# Mutating a helical minibinder against a Synechococcus tetratricopeptide repeat protein

The site on this tetratricopeptide repeat family protein, from an unclassified Synechococcus, posed a problem of mixed chemistry. Exposed hydrophobic side chains lay among acids and arginines, so a binder had to cover greasy patches without stranding the neighboring charges. All structures and binding effects described here came from structure prediction, with none measured at the bench.

Target sequence: MLMAGCQSKQPPTPANTSTPLVSSCLGDFRMRDLELMFERCDEAIEQTPNQADLHRDRALVLTLRGDQAKACEDVEVALSLLKQSKQPVDPMLQHELQVRQSTCKQSRTMAESD

Starting 70-residue binder: MSERRRRLLEALRELLRALKRHRKIYAAAVAKMSPEEAEEFRKQAAKYIERDRFLLRKIREALEAEEEEE

Here is the predicted structure of the unmutated complex.
């Protein structure tokens, strides 16, 4: 009876009911509402400033708004938080942030190497 | 093309590029773990994977809505 669907039914989160974290910043994700999404990410970060994946989410919103410079700042903040963490770092989150960081560095280098 | 559509396509491409290596990183990490370590890692990874799937779905939905805006 343990995992027999009584405790986890068929919600979108197969592992557990951690959906709030996934949508705490991007819950009503709609492209028309980028300002609202940014404000929600800003509030979530104020409540939990050391949660690196929130900075990753805000970076996405900033990229969608066309503010790549600020998005790259959030990528650096997220990477810094992972370095300071005393808990095991999620290597998939770390990898995504490193990919975004590399994209940020390539954008600056391509603009300057012309 | 609209500025919104351009930003959606850029975000989609960047997310897909990042996801391209997640399976390899996951497999490599799990291969070096004990069963107990792999179990804990799987719980954390599921949360991250769900967030990425959510983002992909939302970006695709937004792109489809832009195409229906005739």
């Amino acid at each position: 009876m343990l995992m027999a669907g009584c405790q986890s039914k068929q919600p979108p989160t197969p592992a557990n009911t951690s959906t709030p974290l996934v949508s705490s910043c991007l819950g009503d994700f709609r492209m028309r509402d980028l300002e609202l999404m940014f404000e929600r990410c800003d509030e979530a970060i104020e409540q939990t400033p050391n949660q690196a994946d929130l900075h990753r989410d805000r970076a996405l919103v900033l990229t969608l708004r066309g503010d790549q410079a600020k998005a790259c700042e959030d990528v650096e903040v997220a990477l810094s938080l992972l370095k300071q963490s005393k808990q095991p770092v999620d290597p998939m989150l770390q990898h995504e942030l490193q990919v975004r960081q590399s994209t940020c560095k390539q954008s600056r280098t391509m603009a300057e190497s012309d | 093309m609209s500025e919104r559509r351009r930003r959606l396509l850029e975000a989609l491409r960047e997310l897909l590029r990042a996801l391209k290596r997640h399976r390899k990183i996951y497999a490599a990490a799990v291969a070096k773990m004990s069963p107990e370590e792999a179990e804990e890692f799987r719980k954390q990874a599921a949360k991250y994977i769900e967030r990425d799937r959510f983002l992909l779905r939302k970006i695709r939905e937004a792109l489809e809505a832009e195409e229906e805006e005739e």

Each variant was made from, and compared with, the best design so far, called the template. Mutations were always in the binder, and their contact partners belonged to the target.

(1) The first variant was Leu8→Lys + Lys47→Phe + Glu50→Phe + Asp52→Glu. Leu8, on binder helix 1, had rested against target Met31. On helix 2, Asp52 had paired with target Arg56, while the other two lacked steady partners. Computed binding went down, and no reliable pose emerged. Placing a charge beside methionine may have contributed.

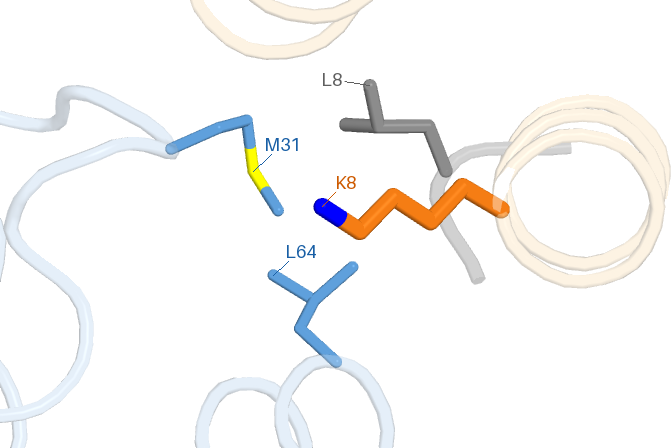
Leu8→Lys is overlaid on the template's pose, with the old side chain gray, the new one orange, and target Met31 and Leu64 blue. Dashes in these pictures mark polar contacts in a single prediction; the description keeps to bonds found in a majority of the models.

(2) Glu14→Met + Glu50→Asp replaced a helix 1 glutamate, salt-bridged to target Arg100, and shortened the unengaged Glu50. The modelled interaction got weaker. The binder could not be placed with confidence, plausibly because methionine could not pair with the arginine's charge.

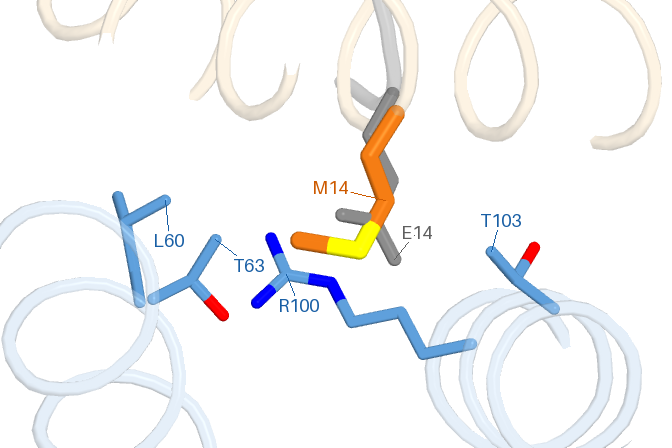
Glu14→Met is shown with target Leu60, Thr63, Arg100 and Thr103.

(3) Leu8→Val + Tyr26→Phe + Arg51→Leu + Lys58→Gln altered both helices. Arg51 had bridged to target Asp53 and Asp57, and the others had touched Met31, Met92 and Phe29, respectively. The combination was expected to hurt. It gave no dependable pose, perhaps because leucine left those aspartates unpaired.

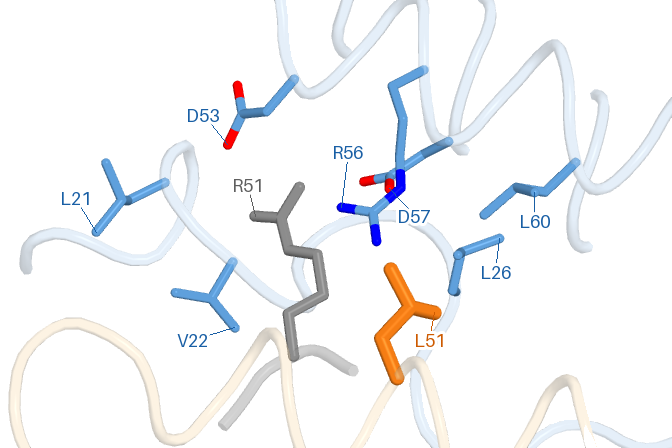
Arg51→Leu appears among target residues including Asp53, Arg56 and Asp57.

(4) Ala18→Ile enlarged a helix 1 residue that lay against target Glu96 and Val99, with a backbone hydrogen bond to His95. Computed binding went up sharply, and this became the template. Isoleucine gave up that bond but reached Arg100 as well, while binder Arg21 gained a hydrogen bond to His95 and contact with Val99. The branched side chain probably filled space that alanine had left empty.

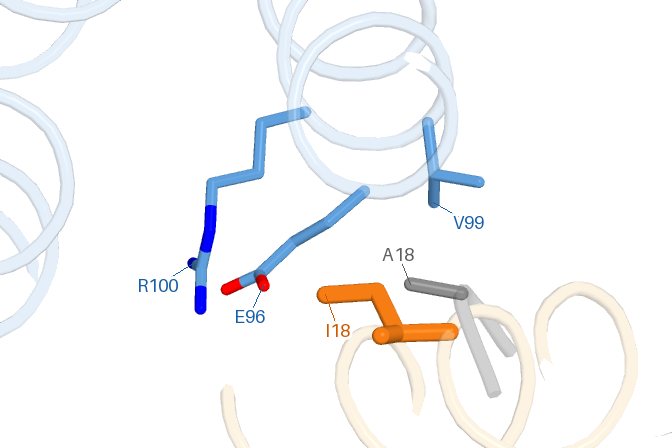
Ala18→Ile is shown against target Glu96, Val99 and Arg100.

(5) Next came Glu14→Gly + Gln44→Arg + Tyr48→Asp + Glu50→Gln. Glu14 had held target Arg100 and Thr103. On helix 2, Gln44 and Tyr48 had hydrogen-bonded to Asp90, with the tyrosine also covering Leu21, Met92 and Leu93. The modelled interaction weakened. Arg44 formed a salt bridge with Asp90, but Asp48 brought a like charge beside it, and Gly14 merely grazed Val99. Repulsion and lost packing probably outweighed the new pairing.

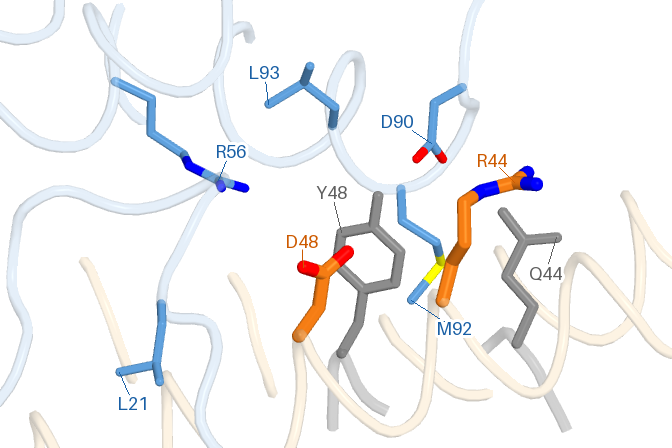
Tyr48→Asp + Gln44→Arg appear with target residues including Asp90, Met92 and Leu93.

(6) Asp52→Lys reversed a helix 2 charge that sat near target Glu96. Computed binding was essentially unchanged, and the template stayed. Lysine bridged to Glu96 but approached Arg56, apparently trading one repulsion for another.

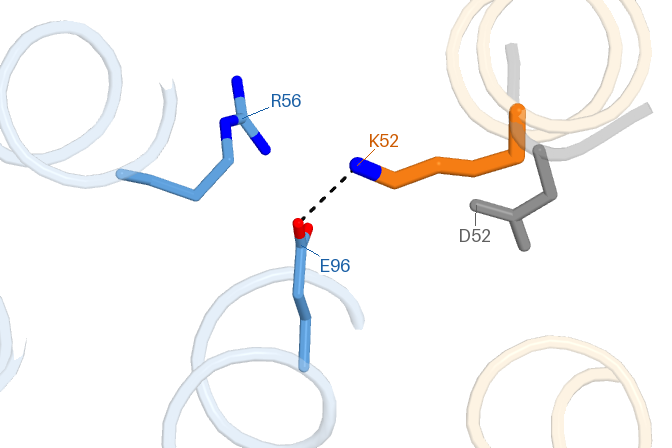
Asp52→Lys is shown with target Arg56 and Glu96.

(7) In Arg7→Met + Leu8→Asp + Ile18→Val + Lys47→Trp, the outgoing Arg7, on helix 1, had hydrogen-bonded to the backbone of target Leu64. Leu8 had touched Met31, Lys47 had touched Leu21, and Ile18 had met Glu96, Val99 and Arg100. Computed binding fell steeply. With no trustworthy pose, the contacts could not single out a cause.

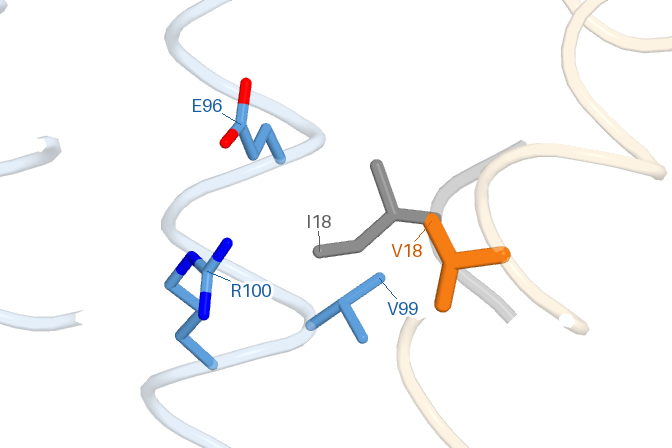
Ile18→Val is overlaid on the template's pose beside target Glu96, Val99 and Arg100.

(8) Ile18→Leu exchanged the residue seated on target Glu96, Val99 and Arg100 for its isomer. This was expected to hurt badly, and the binder's placement became uncertain. Since size and hydrophobicity hardly changed, shape was the likely reason: leucine branches one carbon farther from the backbone.

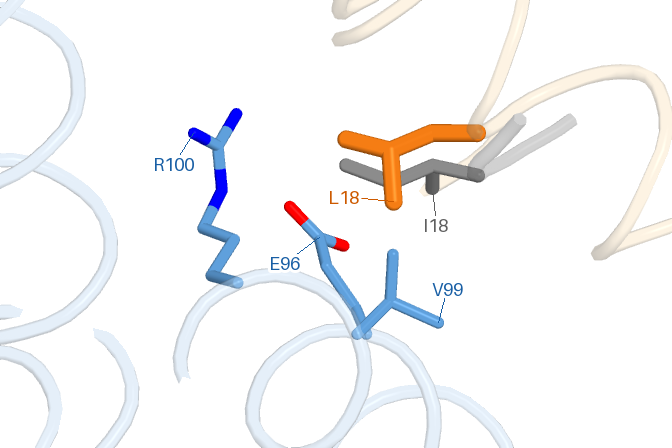
Ile18→Leu appears with target Glu96, Val99 and Arg100.

(9) Ile18→Val + Tyr48→His trimmed that same residue and replaced the tyrosine lying on target Leu21, Asp90, Met92 and Leu93. The modelled interaction got stronger, and both mutations entered the template. Valine retained Glu96 and Val99, while histidine kept the hydrogen bond to Asp90 and contact with Met92 and Leu93. Binder Ile49 regained a contact with Met92, suggesting that the smaller ring let helix 2 settle more comfortably.

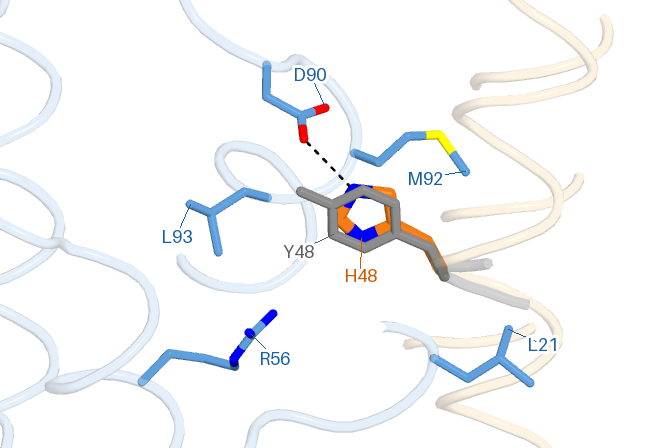
Tyr48→His is shown among target residues including Asp90, Met92 and Leu93.

(10) Arg7→Lys + Arg17→His + His22→Asn + Ala45→Ser changed mainly helix 1. Arg7 had hydrogen-bonded to the target backbone at Leu64 and Arg65, Arg17 to Thr103, and His22 to the backbone of Met92, a residue Ala45 also touched. Computed binding dropped a long way, leaving no credible pose. The shorter helix 1 side chains may have failed to reach their partners.

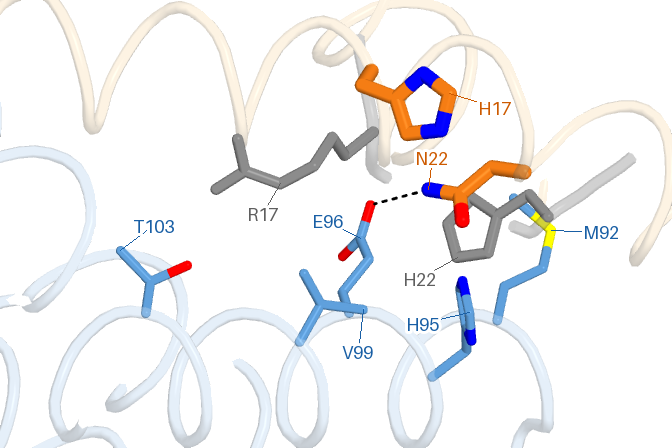
His22→Asn + Arg17→His appear with target Met92, His95, Glu96, Val99 and Thr103.

(11) Val18→Ile added a carbon back to the residue touching target Glu96 and Val99. The modelled interaction held about level, so valine stayed. Isoleucine recovered Arg100, while binder Arg7 lost its bond to the Arg65 backbone. This near equivalence implied that His48 had supplied the gain in variant 9.

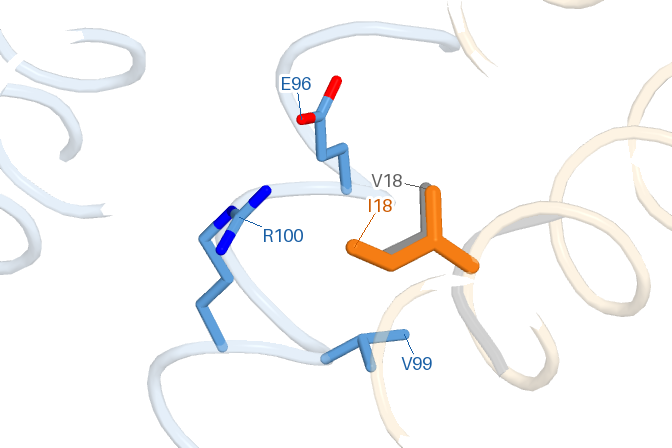
Val18→Ile is shown beside target Glu96, Val99 and Arg100.

(12) Val18→Ala + Glu40→Tyr cut back the side chain on target Glu96 and Val99 and replaced a helix 2 residue with no steady partner. The modelled interaction became much weaker. Alanine kept only Glu96, Tyr40 found no lasting contact, and the pose shifted, with binder Arg21 losing its His95 bond and Val99 contact. Underfilling position 18 was the likely cause, mirroring variant 4.

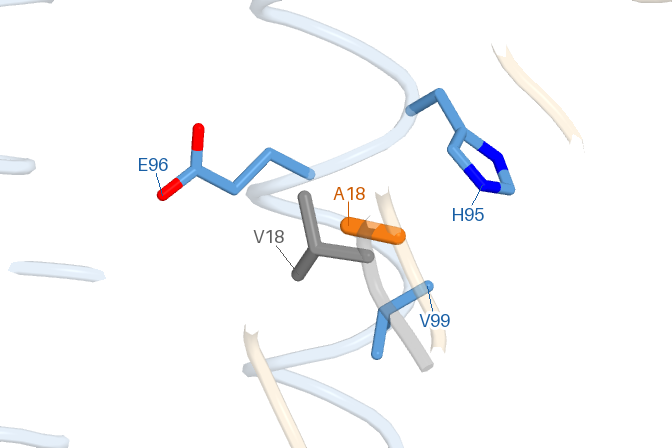
Val18→Ala appears with target His95, Glu96 and Val99.

(13) Ala11→Ser + Glu50→Ser + Arg51→Lys + Phe54→Ile followed. Ala11, on helix 1, had brushed target Leu60 and Leu64. On helix 2, Glu50 had been free, Arg51 had bridged Asp57 and Glu96, and Phe54 had covered Asp28 and Phe29. Computed binding went down markedly. Lysine retained the Asp57 bridge but missed Glu96, and Ile54 only skimmed Gly27. Losing both arginine's reach and the aromatic surface probably mattered.

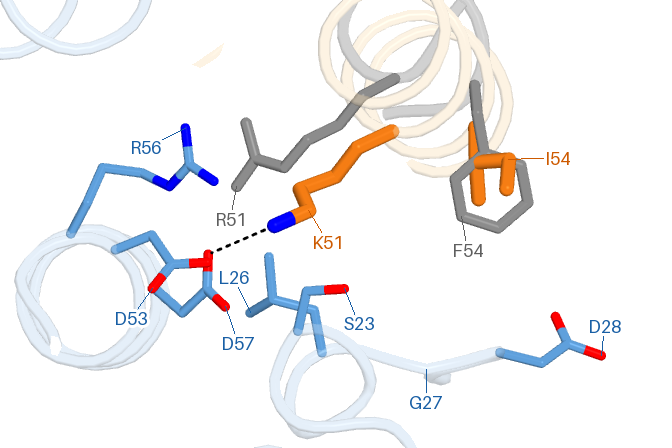
Arg51→Lys + Phe54→Ile are shown with target residues including Gly27, Asp28, Arg56 and Asp57.

(14) Arg17→Phe + Arg51→Phe replaced arginines that had bonded, respectively, to target Thr103 and to Asp57 and Glu96. The pair was expected to hurt severely. Phe17 lay on Val99, and Phe51 on target Val22, Leu26 and Arg56, but this packing apparently could not repay the lost polar interactions.

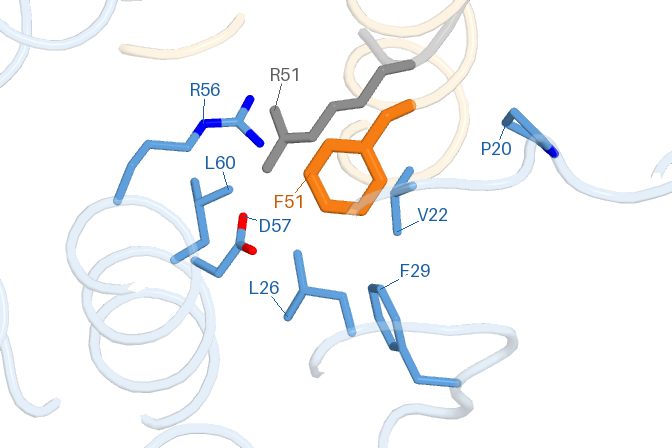
Arg51→Phe appears among target residues including Val22, Leu26, Arg56 and Asp57.

(15) Arg7→Asn + Tyr26→Lys + Glu50→Tyr + Leu55→Ile spanned both helices. Arg7 had bonded to the backbone of target Leu64 and Arg65, Leu55 had touched Phe29, and the others had no steady partners in this template. Computed binding rose, and all four were carried forward. Asn7 kept the Leu64 bond and nestled against that residue, while Ile55 contacted Phe29 and Leu60. Lys26 scarcely reached Met92, and Tyr50 stayed free. Binder Glu10, Ala11 and Val18 gained packing on Thr63, Leu64 and Arg100, respectively, although some Phe29 contacts were lost. Closer seating of helix 1 may have helped, but no mutation was isolated.

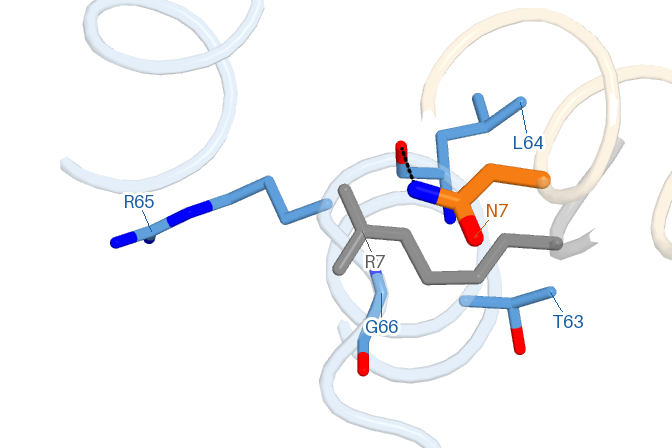
Arg7→Asn is shown with target Thr63, Leu64, Arg65 and Gly66.

(16) In Arg17→Lys + Arg21→Leu + His22→Lys + Ile55→Val, the outgoing helix 1 residues had hydrogen-bonded to target Thr103, His95 and the Met92 backbone, respectively, and Ile55 had touched Phe29 and Leu60. The modelled interaction got far weaker. Those hydrogen bonds vanished, and valine missed Leu60. A new salt bridge from Lys22 to Glu96 seemed too little compensation, especially with target Arg56 nearby.

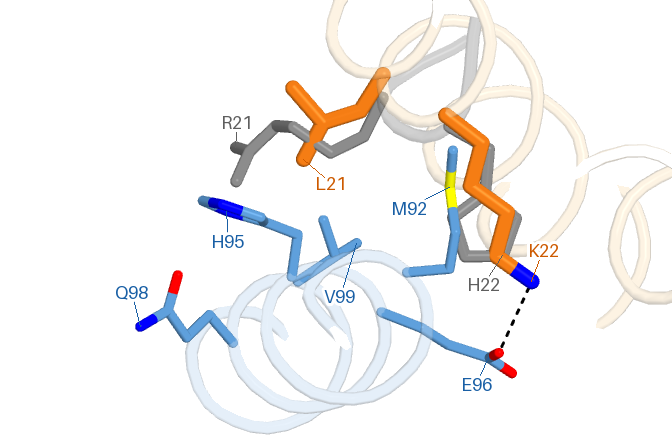
His22→Lys + Arg21→Leu appear with target residues including Met92, His95 and Glu96.

Variant 15 was the best overall, with a confidently modelled interface and much stronger predicted binding than the start. It carried Arg7→Asn + Ala18→Val + Tyr26→Lys + Tyr48→His + Glu50→Tyr + Leu55→Ile.

Final sequence: MSERRRNLLEALRELLRVLKRHRKIKAAAVAKMSPEEAEEFRKQAAKHIYRDRFILRKIREALEAEEEEE

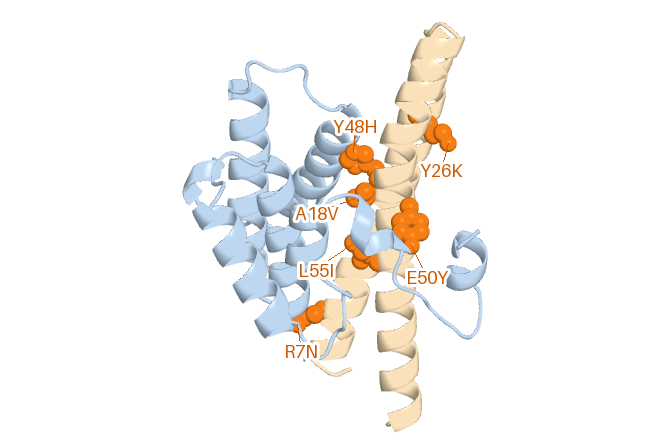
The final complex shows the target in pale blue and the binder in pale orange, with side chains changed from the start as orange spheres.

The predictions most clearly favored a beta-branched hydrophobic residue, valine or isoleucine, at binder position 18, against target Glu96, Val99 and Arg100. At position 48 they preferred histidine to tyrosine for bonding to Asp90 beside Met92 and Leu93.

On less direct evidence from combined mutations, they favored keeping binder Glu14 for target Arg100, Arg17 for Thr103, Arg21 for His95, His22 for the Met92 backbone and Arg51 for Asp57. The best model also had a hydrogen-bond donor at position 7 for the Leu64 backbone, and hydrophobic cover from binder Leu8, Phe54 and Ile55 over target Met31, Asp28, Phe29 and Leu60. Charge reversal at position 52 bought nothing. The predictions argued against alanine or leucine at 18 and, more tentatively, against an acid at 48 or trading the polar contacts for hydrophobic bulk.